Nanobody mutations at the surface of an ArsR family regulator

This site asks a binder to cover greasy helical side chains and the exposed surface of a few strands while accommodating the charged residues around them. The target is an ArsR family transcriptional regulator from unclassified Candidatus Bathyarchaeota, possibly just one domain of it. All structures and outcomes here are computed, and none has been measured.

Target: MAEEELRAKLRAATEAFSSERVRWLLGRSKYIAEVGKLKPEEVKALITDVLREEMERGHILSELKANGPLTVPELSERTGLPKRRIMWHLICMMKDGRVAIWGKKGDYYAFSATKG

Starting nanobody: QVQLVESGGGLVQAGGSLRLSCAASGNIGDFYVMGWYRQTPGSQRELVATILVLGGEYAGNTNYVDSVKGRFTISGDNAKNTVYLQMSSLKPEDTAVYYCNLDRIFGDDGEAISYWGQGTQVTVSS

Co-folded model of the target and the binder:
Amino acid sequence: MAEEELRAKLRAATEAFSSERVRWLLGRSKYIAEVGKLKPEEVKALITDVLREEMERGHILSELKANGPLTVPELSERTGLPKRRIMWHLICMMKDGRVAIWGKKGDYYAFSATKG
Amino acid sequence: QVQLVESGGGLVQAGGSLRLSCAASGNIGDFYVMGWYRQTPGSQRELVATILVLGGEYAGNTNYVDSVKGRFTISGDNAKNTVYLQMSSLKPEDTAVYYCNLDRIFGDDGEAISYWGQGTQVTVSS
Repeated sequence: MAEEELRAKLRAATEAFSSERVRWLLGRSKYIAEVGKLKPEEVKALITDVLREEMERGHILSELKANGPLTVPELSERTGLPKRRIMWHLICMMKDGRVAIWGKKGDYYAFSATKG
Repeated sequence: QVQLVESGGGLVQAGGSLRLSCAASGNIGDFYVMGWYRQTPGSQRELVATILVLGGEYAGNTNYVDSVKGRFTISGDNAKNTVYLQMSSLKPEDTAVYYCNLDRIFGDDGEAISYWGQGTQVTVSS
């Protein structure tokens, strides 16, 4: 259990810090604060939210790469994330090309990580 | 709540071409899979081709059964909520009733609700 949980966190972190979104935000945070007229706490909150989102997406991607294709209920069981949140992440990742629909398992669509 | 209107079937000689159309209307949402299935008497419906629509735009995740790859092309017109199946190099084995399908992904968990057209006959003579 502890070893598997640690590996999942390491895989999620690897995916998150590889993301273009995280790299862009970390490199441009000062500029974003100035243009958006954001207070330091608002900038910190923005960065924290984006990192959490990309860590969750990284976890989903790691499960799809290791065990995919998977449905939303299967991903929820494996990641501990709510189904609605997983669906939102999958939609976002389909828009940026990291996830694709694989097909159906019964009445549910299953998803796979794209090559790339 | 969702209606699918198919057109374009008919009789064609082997080696010929047909274009099927399916217009969707009603509450179809922004996240659905449209496509075509075909069926011959005594068999189950077979997937032919699908295309994903995400956020009201085609996402380009097309899928084809192996027997039609290189011969059939699925495409769509977002402005008309219509998908097309361009069938080329038709063979007698392609003879079937072709059904339009729309799977609306409505729930928070990726569960799909399926809608079907009435079917259109495609007959390929030798």

Numbering runs sequentially along each chain, without an antibody scheme. Each candidate is compared with the parent, meaning the best design so far.

The first candidate is G110->N in the binder's CDR3, where the glycine makes a backbone hydrogen bond with target Y109. It looks like a much worse binder than the parent in the prediction. No reliable pose emerges, so there are no new contacts to read. Asparagine may disturb the backbone pairing this version of the loop uses.

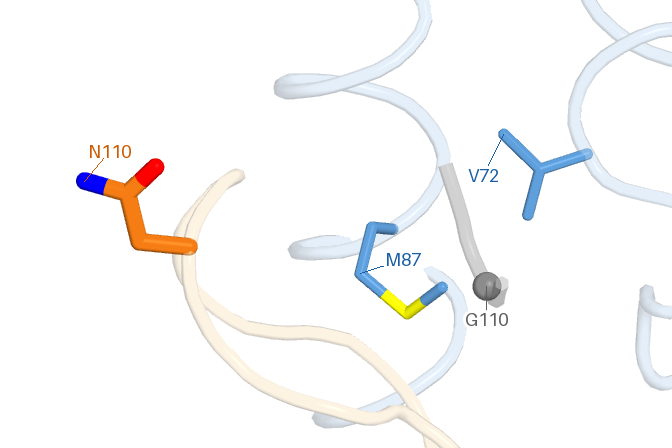
G110->N laid onto the parent's pose near target V72 and M87, with the old side chain gray, the new one orange and target residues blue. Each close-up shows one of several predicted models, with close polar atoms joined by dashes; only those that persist from model to model count as bonds in the text.

V33->P changes a CDR1 valine that rests against target Y109. The predicted grip loosens sharply, and again the model cannot place the binder with confidence. Proline lacks a backbone NH and restricts the chain, so it could distort the support for that contact.

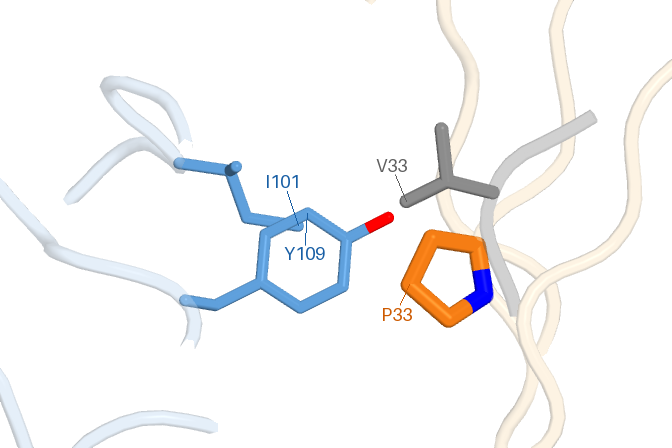
V33->P with target I101 and Y109.

E111->R replaces a CDR3 glutamate that lies against target D107 and Y108, close to the aspartate's negative charge. Predicted affinity is greatly improved, and this becomes the parent. The arginine forms a salt bridge with D107 and a hydrogen bond to Y108 while still touching both. Turning repulsion into attraction is the likely reason, although the pose also shifts. Binder F106 picks up target V72, M87 and L90, binder F31 leaves M87 and M94, and binder D108 stops packing against R84.

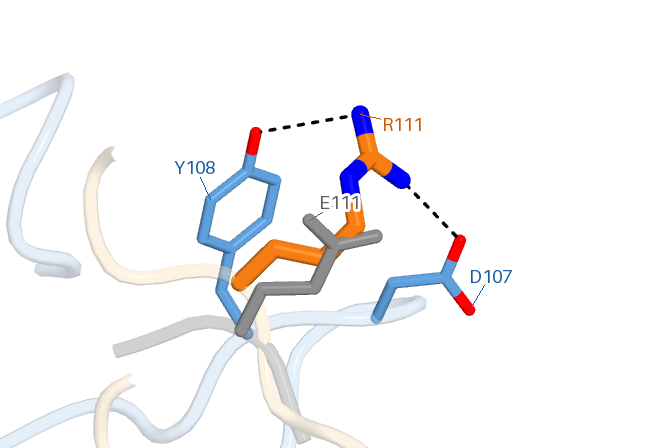
E111->R with target D107 and Y108.

L52->P alters a CDR2 leucine in contact with target I101. The modelled bond with the target is about as strong as in the parent, which stays. Proline only grazes I101, and binder L54 loses its contact with target K95. Apparently this pose can spare both contacts.

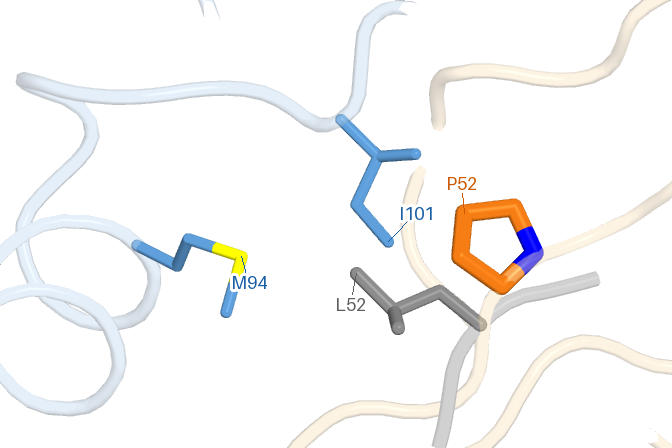
L52->P with target M94 and I101.

S114->R lengthens a CDR3 serine that scarcely reaches target K104. The variant is predicted to bind neither better nor worse, and is dropped. The arginine brings a positive charge near the lysine, but two flexible side chains can perhaps keep far enough apart to make the cost small.

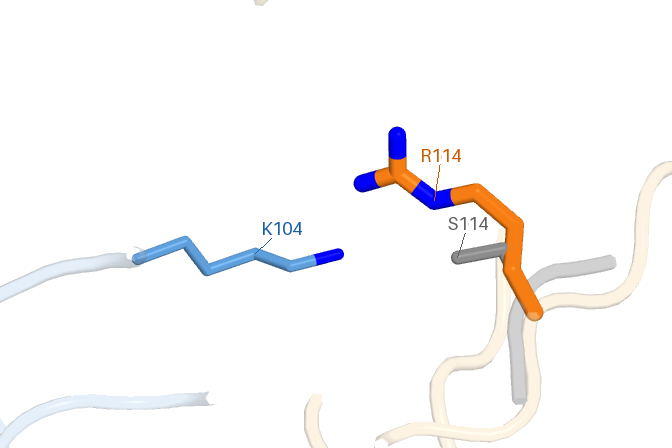
S114->R with target K104.

G110->R returns to the binder's glycine, which in the shifted pose only brushes target V72, M87 and Y108. The computed grip neither tightens nor loosens, so the parent stays. Arginine lies against V72, R84 and M87. Binder D109 gains a salt bridge with target K83 and binder S114 a hydrogen bond to K104, while binder F106 loses L90. Glycine is evidently not always required here. The earlier asparagine was tested in a different parent, where the glycine's backbone paired with the target, and that may account for the contrast.

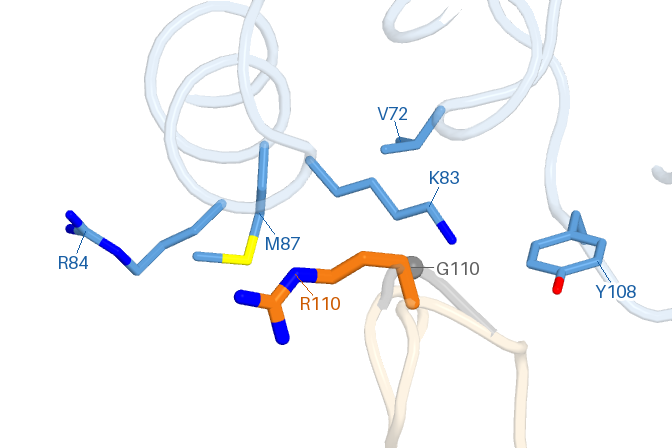
G110->R with target V72, K83, R84, M87 and Y108.

L54->D swaps a CDR2 leucine that sits on target M94 and K95. Predicted affinity is greatly reduced, and the mutation is discarded. Aspartate keeps touching K95 and even forms a salt bridge with it, but loses M94. An exposed ion pair probably cannot repay the loss of nonpolar cover on the methionine.

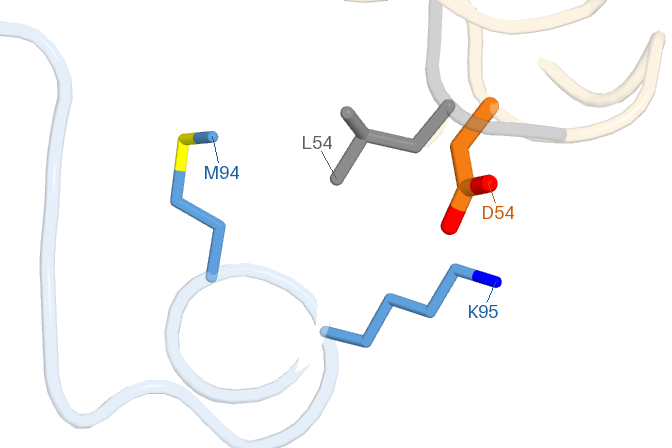
L54->D with target M94 and K95.

L54->F replaces the same leucine, again starting from its contacts with target M94 and K95. The modelled bond is about as strong as the parent's, and leucine stays. Phenylalanine holds both contacts and reaches I91 too. This suggests that the helix wants a hydrophobic partner here, with little reward for extra size.

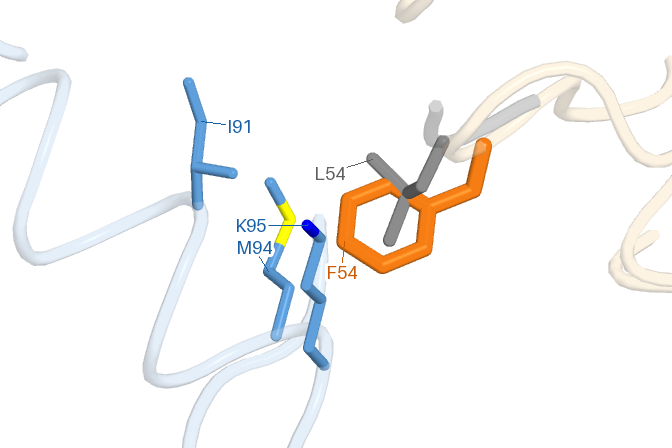
L54->F with target I91, M94 and K95.

I105->L rearranges a CDR3 side chain that leans on target Y109. It looks like neither a better nor a worse binder in the model, and is not kept. Leucine retains Y109 and adds I101, while binder F106 loses target L90 and M94. Similar nonpolar bulk seems to do a similar job.

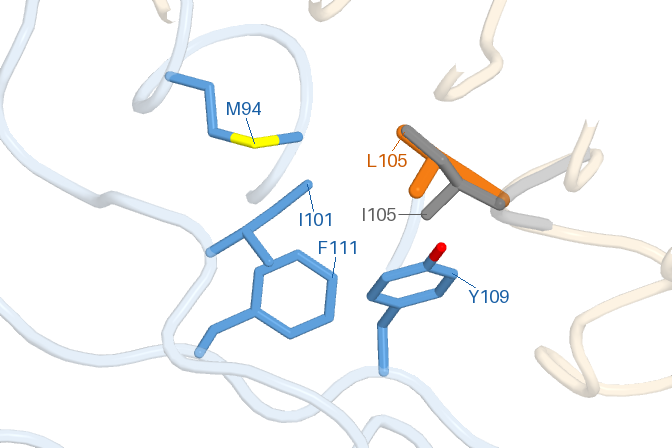
I105->L with target M94, I101, Y109 and F111.

D109->S shortens a CDR3 aspartate that touches target K83. The predicted grip stays about the same, as does the parent. Serine just skims V72, P73, K83 and Y108. Binder F31 regains M87 and M94 and binder L54 reaches I91, while F106 gives up V72, M87 and L90. The acid appears dispensable.

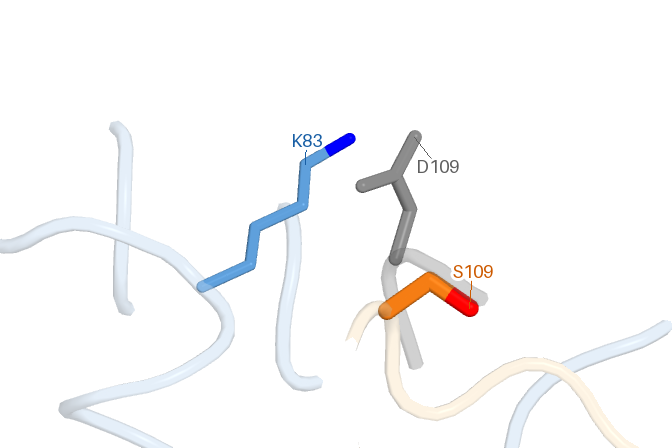
D109->S with target K83.

F106->G removes a CDR3 ring that contacts target V72, M87, L90, I91, M94 and F111. Predicted affinity is essentially unchanged, and the mutation is not carried forward. Glycine hardly touches even M87, but binder F31 now covers M87, M94 and I101. The two phenylalanines seem to be alternative occupants of one hydrophobic patch, which would explain how so much contact can go at no apparent cost.

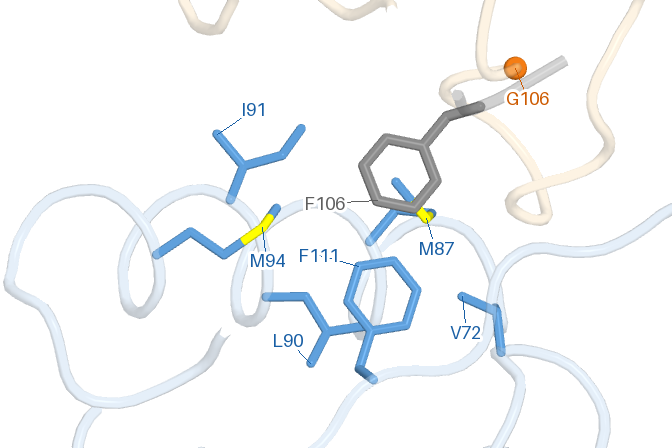
F106->G with target V72, M87, L90, I91, M94 and F111.

D109->W revisits the binder aspartate beside target K83. The computed bond is far weaker than in the parent, which stays. Tryptophan loses K83 and makes only glancing contact with V72, P73 and Y108. Binder F31 and F106 trade contacts much as they do with serine, and binder D108 packs on R84 again. Since serine is tolerated, a bulky ring with nowhere to settle is a likelier culprit than the missing charge.

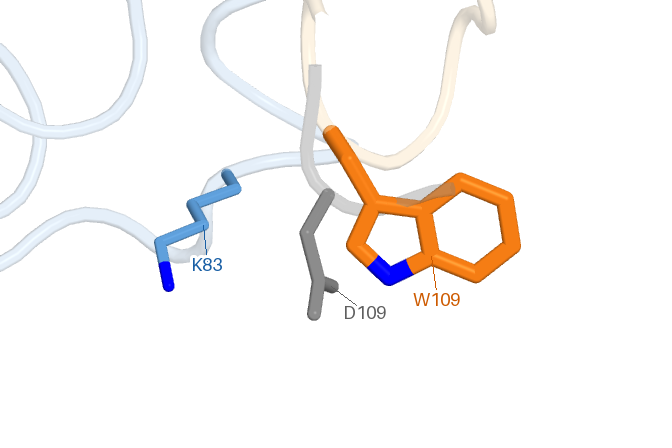
D109->W with target K83.

F106->R again replaces the binder ring lying across target V72, M87, L90, I91, M94 and F111. This is predicted to be a better binder and becomes the parent, now carrying E111->R/F106->R. Arginine barely reaches M87, while binder F31 takes up M87, M94 and I101. Glycine produces the same handover without the gain, so the contacts do not explain arginine's advantage.

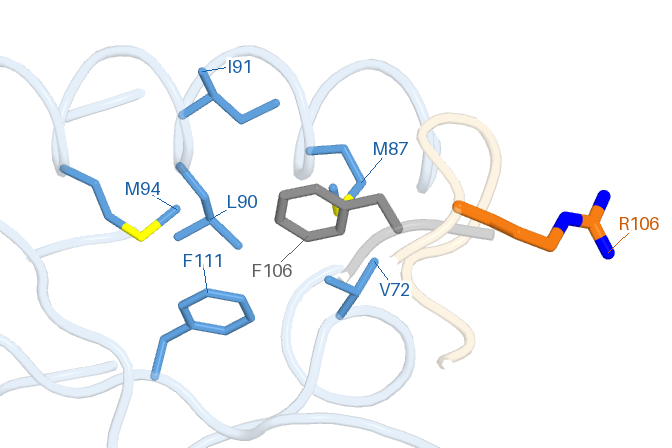
F106->R with target V72, M87, L90, I91, M94 and F111.

I105->A trims the binder isoleucine, which now touches target M87 as well as Y109. The modelled grip loosens greatly, so isoleucine stays. Alanine keeps Y109 but loses M87, and binder L52 comes off I101. New hydrogen bonds from binder D103 and G110 to Y109, both involving backbone, do not compensate. Given that leucine was tolerated in the previous parent, this position probably needs hydrophobic bulk.

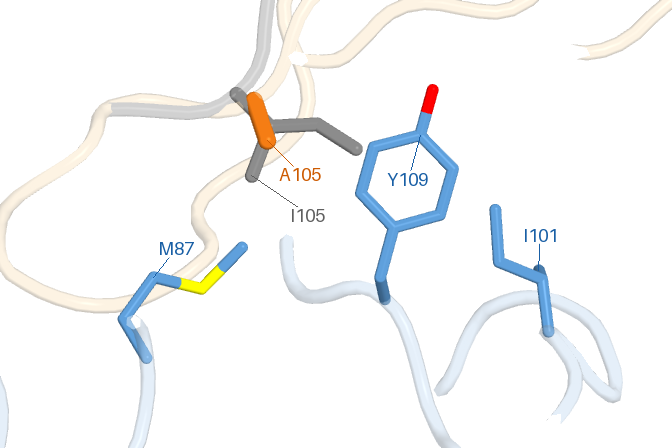
I105->A with target M87, I101 and Y109.

L54->Y changes the binder leucine, currently against target I91, M94 and K95. Predicted affinity is about unchanged, and the parent stays. Tyrosine lets go of I91 but keeps M94 and K95. As with phenylalanine, covering M94 with a nonpolar surface appears to be enough.

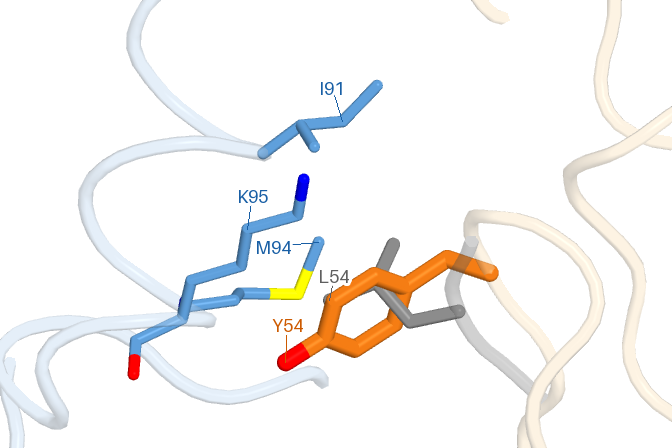
L54->Y with target I91, M94 and K95.

The best design overall is E111->R/F106->R, which has a confidently modelled interface and is predicted to bind far better than the starting nanobody.

Final nanobody: QVQLVESGGGLVQAGGSLRLSCAASGNIGDFYVMGWYRQTPGSQRELVATILVLGGEYAGNTNYVDSVKGRFTISGDNAKNTVYLQMSSLKPEDTAVYYCNLDRIRGDDGRAISYWGQGTQVTVSS

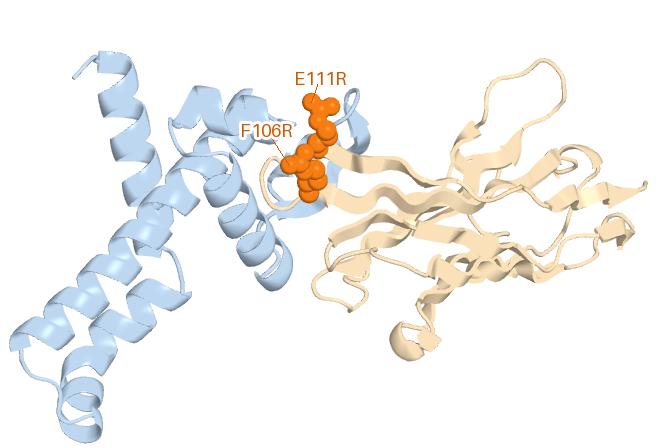
The final complex, with the target pale blue, the binder pale orange and the side chains that differ from the start as orange spheres.

For this target, the predictions favor nonpolar cover over M87, I91, M94, I101 and Y109. On the binder, that means F31 on the hydrophobic patch, V33 against the tyrosine, leucine or an aromatic at 54, and isoleucine or leucine at 105. The clearest gain comes from arginine at binder 111, facing target D107. Arginine at 106 helps too, for reasons the contacts leave open.

The modelled interface also has binder D103 pairing with target K104 and hydrogen bonding to Y109, and backbone bonds from binder D108 to R84 and from A112 to D107, though none of these binder residues is tested by mutation. The predictions argue against an acid at binder 111 or 54, proline at 33, alanine at 105, tryptophan at 109 and, at least in the starting loop, asparagine at 110. They give no automatic reward for an extra contact or salt bridge, especially one that costs hydrophobic packing.